User: What surface does this minibinder cover on its target, a helix-turn-helix transcriptional regulator from Marinobacter?

Target: MKERIQLGHLSEASGVSKRTLGYLFLHTYGITPMAFLKRERLRKARMLLQHADPSTTTVTSIARECGFQHMGQFSLDYKRLFGESPSATLHQHPRADRMPDRQ

Starting binder: SDEELRQAEAQIRELRAYMRASRPEDVHRTIAQAGVMILRIAYILIQLPDSPRARRAREEFRRVGREAQADLRRKEEEARRRREEEER

Structure prediction before any mutation:
């Protein structure tokens, strides 16, 4: 399974110091870069769940596709951010939100 | 995957263009957007398998990241000096 990505990995990959990365996000968003990244992955998971066929798709499969390893933690984080469980999102028909063209 | 690598390459070009078009009076907006772009590109590149193309993209990203960091520092310093001059 993939290692948990840390701030040092992001710093090395980007050539931007850890101090600067922290500053960019705390200055603007009041959260850490790692917390912001997790929220982005949760948003992607929600989009996939909203457009998935519940008869052929599981919550676990989508969570793993978005890089989440621990389903209990994924579900808690997801519900905290969106106010409903991932299973509830999967088993609702597509909402009124316009679906983008095929990706 | 090859799609993810192409996406990263395109986003690196977008970051460079964005930084070049940004102005000091917009520094707070620039910090927010550059931070997001840098984080997303890094996340993609860290996870890609090693290849000659991926190594080239990683090297380019580091160069662009260092340039963006230096540019943000210059813009912040300029914005700070303007505020101090206005307050005197």
């Amino acid at each position: 399974m993939k290692e948990r990505i840390q701030l040092g990995h992001l710093s090395e990959a980007s050539g931007v110091s850890k101090r600067t990365l922290g500053y960019l996000f705390l200055h603007t968003y009041g959260i850490t870069p790692m917390a912001f990244l997790k929220r982005e992955r949760l948003r992607k998971a929600r989009m996939l769940l909203q457009h998935a066929d519940p008869s052929t798709t599981t919550v676990t499969s989508i969570a793993r596709e978005c890089g989440f390893q621990h389903m209990g933690q994924f579900s808690l984080d997801y519900k905290r951010l969106f106010g409903e469980s991932p299973s509830a999102t999967l088993h609702q028909h597509p909402r009124a939100d316009r679906m983008p063209d095929r990706q | 995957s090859d799609e993810e690598l192409r996406q990263a390459e395109a986003q690196i070009r977008e970051l460079r263009a964005y930084m070049r078009a940004s102005r000091p009076e917009d520094v707070h907006r620039t910090i927010a957007q550059a931070g997001v772009m840098i984080l997303r590109i890094a996340y993609i590149l860290i996870q890609l398998p090693d290849s000659p193309r991926a190594r080239r993209a990683r090297e380019e990203f580091r160069r662009v990241g260092r340039e963006a960091q230096a540019d943000l520092r210059r813009k912040e310093e300029e914005a700070r000096r303007r505020r101090e001059e206005e307050e005197r």

Reply: The binder's second and third helices cover a largely hydrophobic patch, including the target's Ile5, Leu10, Leu24, Phe25, Tyr29 and Phe36, along with the loop from Gly15 to Ser17. Every structure and outcome here is computed, with no experimental check.

User: The first step is Arg40Lys/Ala42Arg. Binder Arg40 forms a salt bridge with target Glu40, and Ala42 rests on target Leu10. Is predicted binding stronger or weaker?

Reply: Much weaker, with no reliable binding pose. Lysine keeps the charge, so the likelier culprit is a long, charged arginine crowding Leu10, though the changes aren't separated.

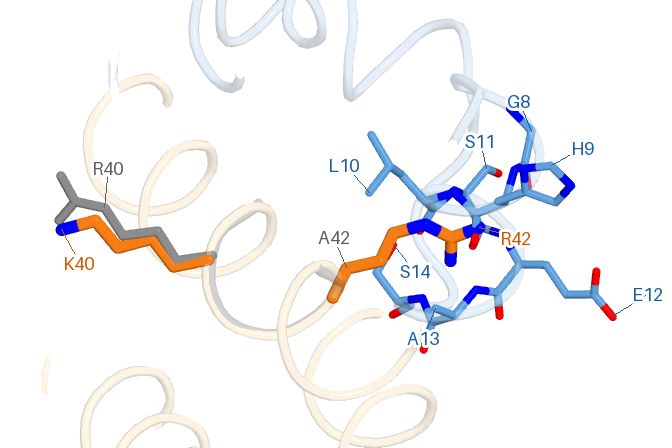
Arg40Lys/Ala42Arg overlaid on the earlier pose near target Leu10 and Ala13, with old side chains gray, new ones orange and target residues blue. Dashes in these pictures mark polar contacts in a single prediction; the text counts only contacts that most of the models share.

User: Binder Ile38 grazes target Ser14, Val16, Leu21 and Leu24, while Glu76 hydrogen-bonds to target Tyr23. Would Ile38Val/Glu76Asp be a setback?

Reply: Yes, predicted binding worsens sharply, and the pose becomes uncertain. Each side chain loses a carbon and may fall short of its partners.

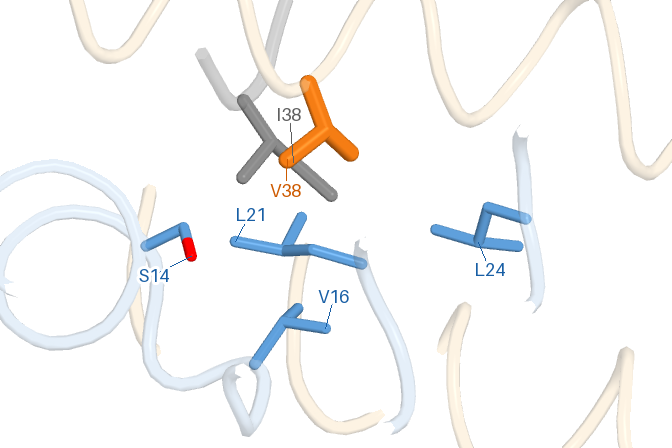
Ile38Val beside target Ser14, Val16, Leu21 and Leu24.

User: Binder Arg29 has no steady target contact, and Ile31 lies against target Leu24. Would Arg29Glu/Ile31Gln bind more weakly or more strongly?

Reply: Much more strongly, by prediction, so it becomes the current lead. Gln31 still meets Leu24, Glu29 has no steady partner, and binder Glu76 loses its packing against target Tyr23. An amide may suit the edge of the patch, but either change could be responsible.

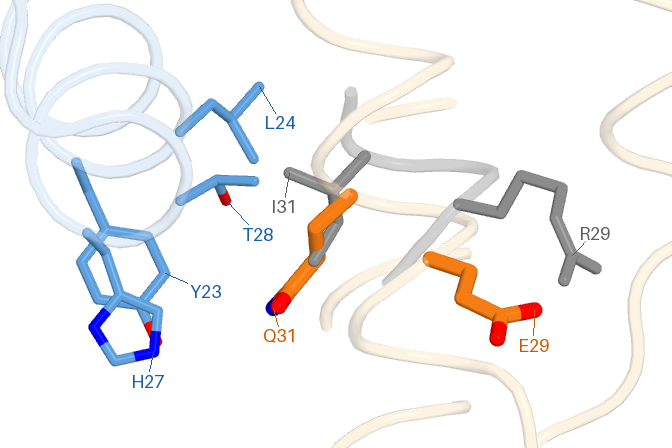
Arg29Glu/Ile31Gln with target Tyr23, Leu24, His27 and Thr28.

User: Binder Arg40 pairs with target Glu40 but sits near the like-charged target Arg43. Binder Arg62 skims target Glu12 through Gly15. Is Arg40Tyr/Arg62Glu a downgrade from the current lead?

Reply: Yes, a large predicted downgrade, without a dependable pose. Tyrosine cannot keep the salt bridge, and Glu62 might repel target Glu12.

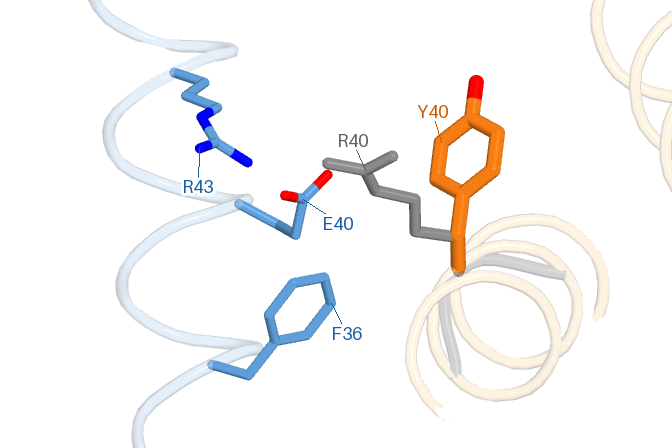
Arg40Tyr overlaid on the earlier pose near target Phe36, Glu40 and Arg43.

User: Binder Ala32 nestles against target Thr28 and Tyr29, with a backbone hydrogen bond to the latter. Does Ala32Asp make binding stronger or weaker?

Reply: Far weaker in the prediction, which finds no convincing placement. This snug spot probably has little room for a larger group or for the water a charge needs.

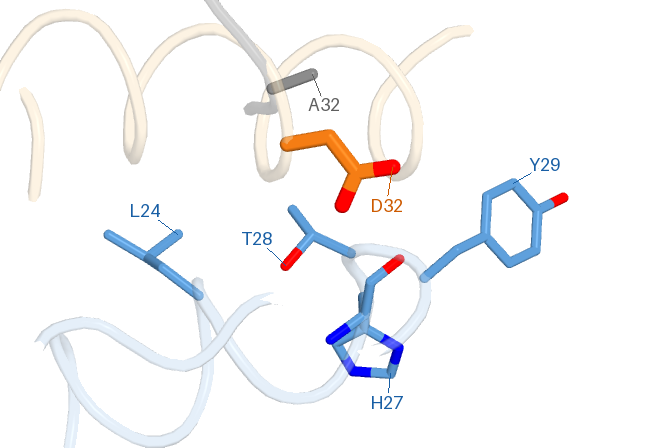
Ala32Asp among target Leu24, His27, Thr28 and Tyr29.

User: Binder Leu39 touches target Leu10, Phe25, Pro33, Phe36 and Leu37, and Phe61 covers target Ala13 and Ser14. Would Leu39Glu/Phe61Met set the binder back?

Reply: Yes, modelled binding worsens greatly, with no settled pose. Burying a carboxylate among hydrophobic residues is probably costly, and losing the flat ring at 61 may add to it.

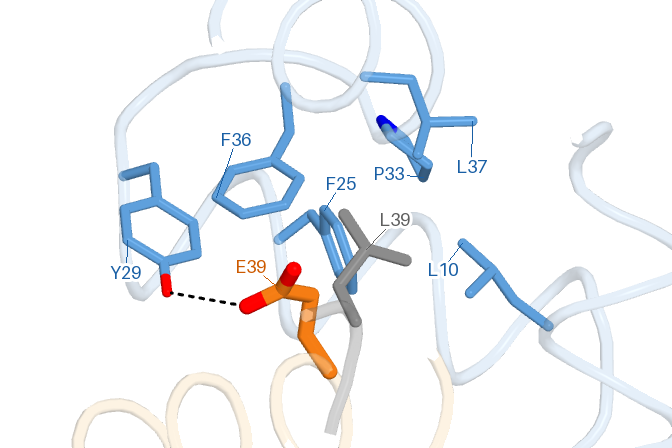
Leu39Glu facing target Leu10, Phe25, Pro33, Phe36 and Leu37.

User: Binder Arg62 only brushes target Glu12 through Gly15. Would Arg62Lys bind more weakly than the current lead, or more strongly?

Reply: More weakly, the prediction says. Lys62 settles against target Ala13 and keeps the charge, so the contacts don't explain the loss. Arginine's broader, flat tip may matter.

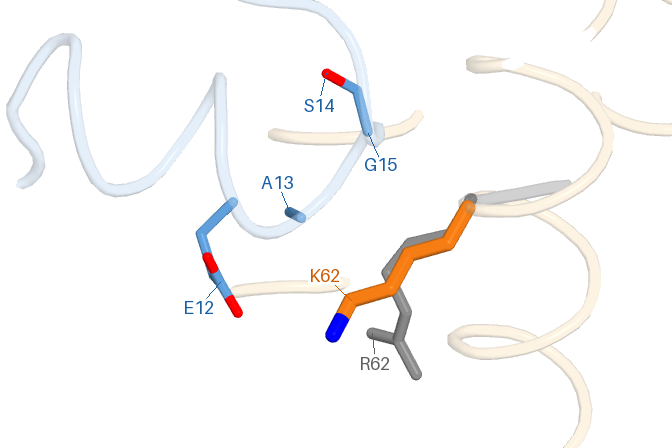
Arg62Lys beside target Glu12, Ala13, Ser14 and Gly15.

User: Binder Gly65 lightly touches target Ser14 and Val16, and Glu76 hydrogen-bonds to target Tyr23. Should Gly65Glu/Glu76Asp count as a downgrade?

Reply: Yes, a severe one in the prediction, with no trustworthy pose. Glycine may be what lets the helix approach the target's loop, and the shorter Asp76 may miss Tyr23.

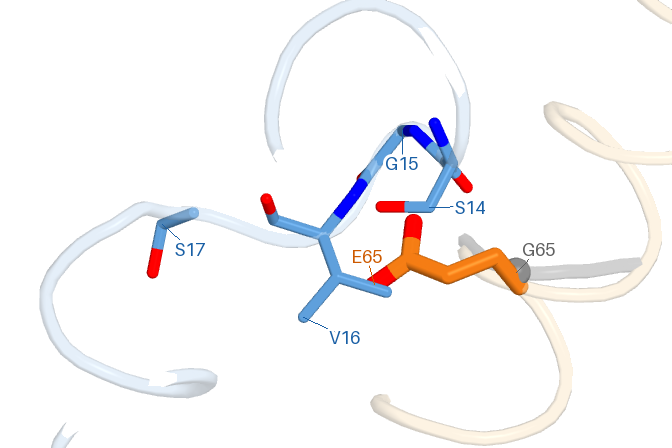
Gly65Glu overlaid on the earlier pose near target Ser14 through Ser17.

User: Next is Glu4Asp/Arg62His. Binder Glu4 has no steady target contact, and Arg62 skims target Glu12 through Gly15. Stronger or weaker?

Reply: Predicted to be much weaker, with the pose unresolved. Histidine is shorter and mostly neutral, and lysine's result also suggests a preference for arginine, though Asp4 may contribute.

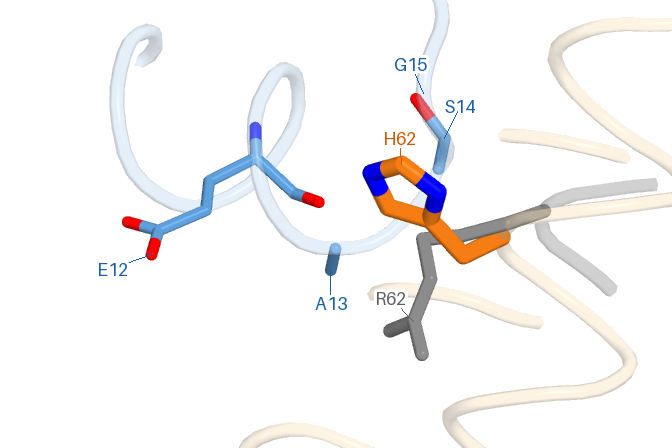
Arg62His near target Glu12, Ala13, Ser14 and Gly15.

User: Binder Tyr43 leans on target Ile5 and Leu37. Would Tyr43Val be a step backward?

Reply: No, a predicted step forward, and the new current lead. Val43 keeps both partners, so a compact hydrophobic group seems sufficient and may let the helix seat better. Binder Glu76 regains its packing against target Tyr23, and Arg40 no longer sits close to target Arg43. Binder Val36 and Leu39 lose touch with target Phe25 and Pro33, respectively.

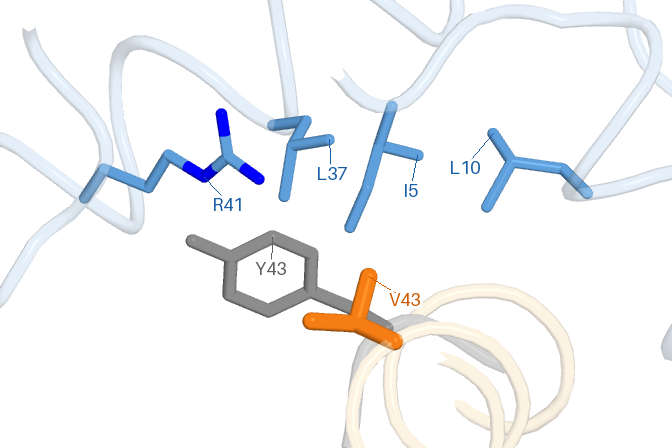
Tyr43Val with target Ile5, Leu10, Leu37 and Arg41.

User: Neither Val27 nor Ile44 of the binder steadily touches the target. Would Val27Ile/Ile44Gly bind more weakly or more strongly?

Reply: More strongly, as modelled, so both changes join the current lead. Neither new residue makes a steady contact, and binder Gln47 loses its contact with target Ile5. The interface doesn't explain the gain, which may arise within the binder's fold.

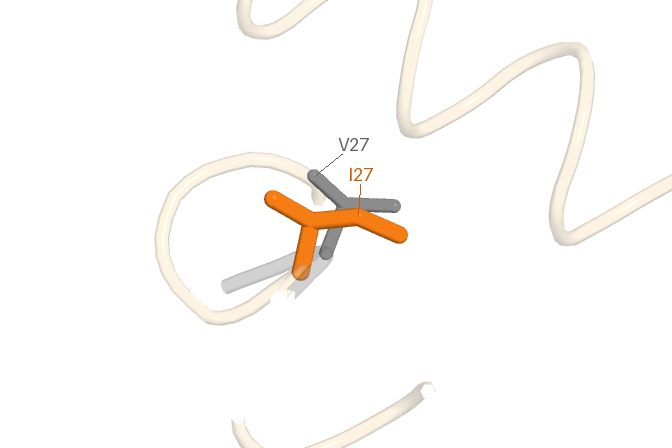
Val27Ile, with no target residue near enough to draw.

User: Binder Phe61 lies over target Ala13 and Ser14, while Arg80 has no steady partner on the target. Is Phe61Tyr/Arg80Gln a downgrade?

Reply: Yes, a large predicted one. Tyr61 touches the same residues, so the contacts offer no explanation. The added hydroxyl may be poorly accommodated, or Arg80 may matter indirectly.

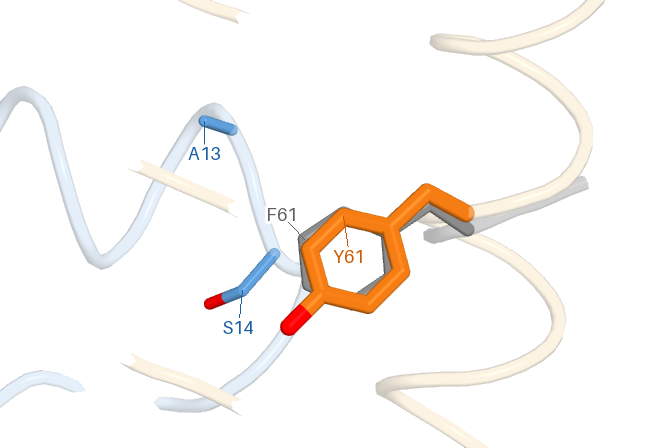
Phe61Tyr against target Ala13 and Ser14.

User: In the current lead, Gln31 touches target Leu24 and hydrogen-bonds to target His27, and Phe61 covers target Ala13 and Ser14. Is Gln31Lys/Phe61Asp stronger or weaker?

Reply: Far weaker by prediction, with no credible pose. Aspartate swaps a broad nonpolar face for a charge, and lysine may forfeit the His27 bond.

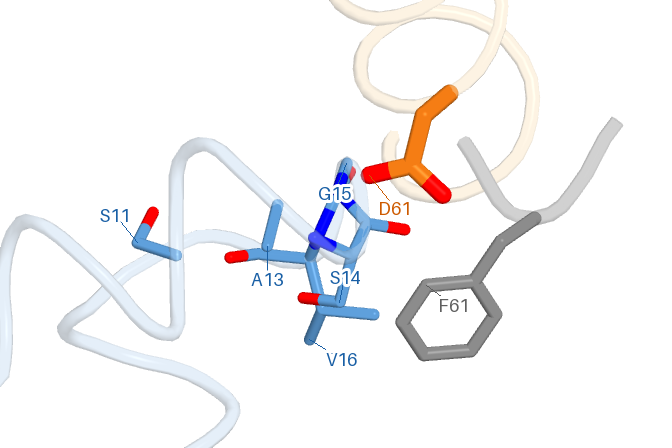
Phe61Asp overlaid on the earlier pose near target Ala13, Ser14 and Val16.

User: Binder Ala32 sits against target Thr28 and Tyr29. Would Ala32Trp be a setback?

Reply: Yes, computed binding worsens drastically, and no firm pose emerges. Since both aspartate and tryptophan fare badly here, space is the likely limit.

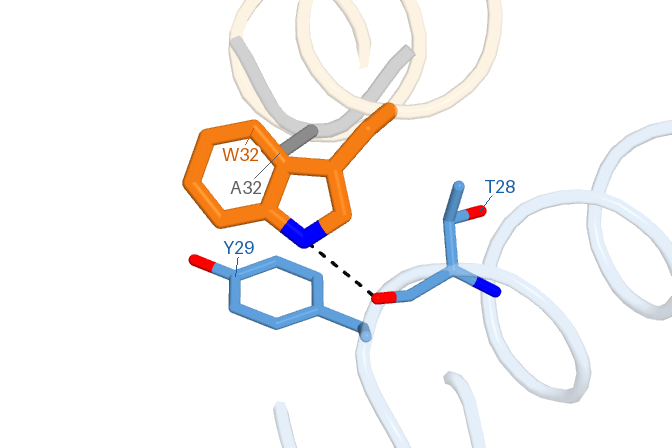
Ala32Trp beside target Thr28 and Tyr29.

User: Binder Ala42 meets target Leu10. Binder Gln69 touches target Val16 and hydrogen-bonds to Thr20 and to Ser17, including its backbone. Would Ala42Lys/Gln69Gly bind more weakly or more strongly?

Reply: Much more weakly, most likely, as no reliable pose is predicted. Glycine cannot make those side-chain hydrogen bonds, and lysine, like arginine, may crowd Leu10.

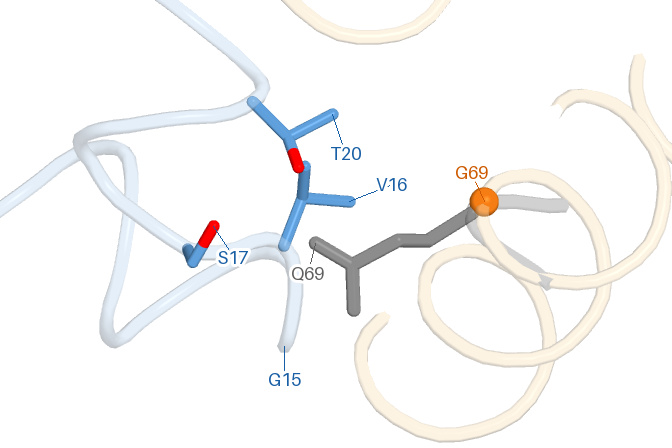
Gln69Gly overlaid on the earlier pose near target Val16, Ser17 and Thr20.

User: Binder Gln31 bonds to target His27, and Gln69 to target Ser17 and Thr20. Should Gln31Lys/Gln69Phe be considered a downgrade?

Reply: Yes, a major predicted downgrade. Lys31 still touches Leu24 and Phe69 touches Thr20, but both positions lose their hydrogen bonds, a plausible cause. Binder Ile38, Leu72 and Glu76 also lose packing against target Val16, Leu24 and Tyr23, respectively, while binder Gln47 regains target Ile5.

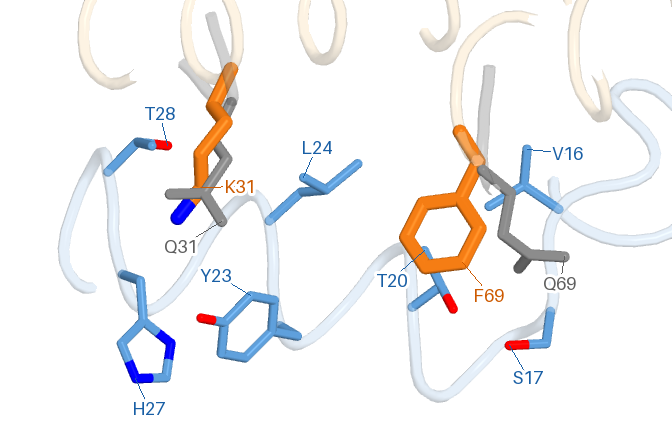
Gln31Lys/Gln69Phe with target Ser17, Thr20, Leu24 and His27.

User: Binder Ile38 contacts target Val16, and Leu72 contacts target Leu24. Does Ile38Val/Leu72Val give stronger or weaker binding?

Reply: Much weaker in the prediction, with the placement in doubt. Shortening both side chains probably leaves gaps in the hydrophobic packing.

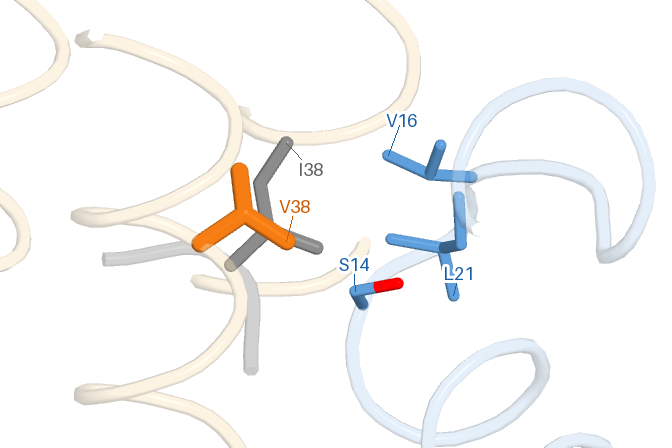
Ile38Val near target Ser14, Val16 and Leu21.

User: Binder Arg62 skims target Glu12 through Gly15, and Gln69 bonds to target Ser17 and Thr20. Would Arg62Trp/Gln69Ile be a step backward?

Reply: Yes, predicted binding worsens greatly, with no clear pose. Isoleucine's side chain cannot hydrogen-bond, and tryptophan replaces a flexible charge with rigid bulk. Either could be responsible.

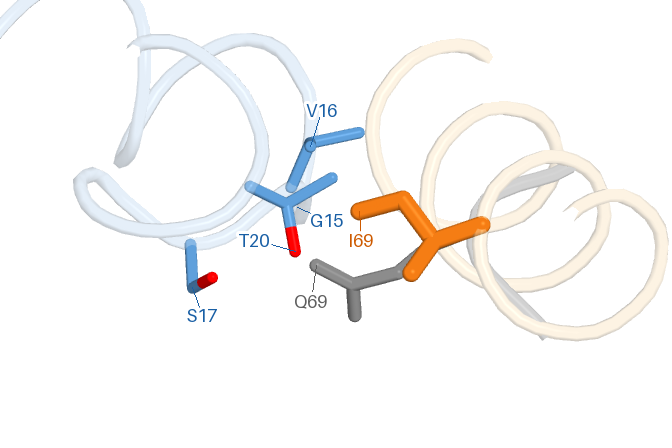
Gln69Ile overlaid on the earlier pose near target Val16, Ser17 and Thr20.

User: Which design comes out best, and what does this target want?

Reply: The best carries Val27Ile/Arg29Glu/Ile31Gln/Tyr43Val/Ile44Gly. It has a confidently modelled interface and is predicted to bind far better than the starting design.

Final binder: SDEELRQAEAQIRELRAYMRASRPEDIHETQAQAGVMILRIAVGLIQLPDSPRARRAREEFRRVGREAQADLRRKEEEARRRREEEER

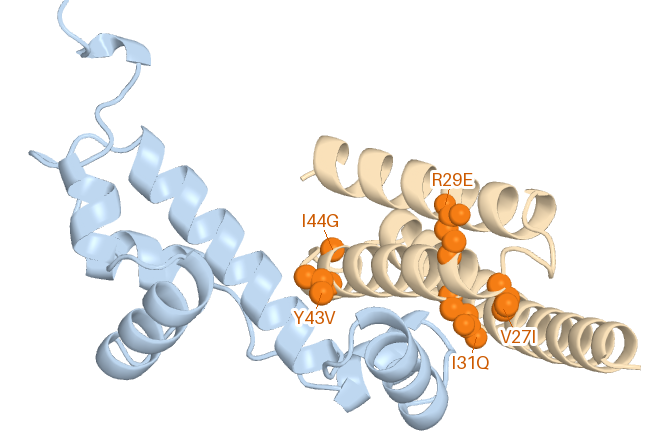
The final complex, with the target pale blue, the binder pale orange and side chains that differ from the start as orange spheres.

The predictions favor a hydrophobic center on the binder's second helix: Leu39 against target Leu10, Phe25, Phe36 and Leu37, flanked by Val36, Ile38 and Ile46, with compact valine preferred to tyrosine at 43. Binder positions 32, 42 and 65 appear to need small residues. On the third helix, Phe61 covers target Ala13 and Ser14, Leu72 meets target Leu24, and arginine beats lysine at 62.

Around that center, they favor polar partners: binder Gln69 for target Ser17 and Thr20, Gln31 for target His27, Glu76 for target Tyr23, and Arg40 for target Glu40. Much of this rests on paired changes, so single positions remain uncertain, with the clearest evidence at 32, 43 and 62. The predictions argue against charge in the hydrophobic center, bulk in the tight spots, and shortening or replacing side chains that make hydrogen bonds.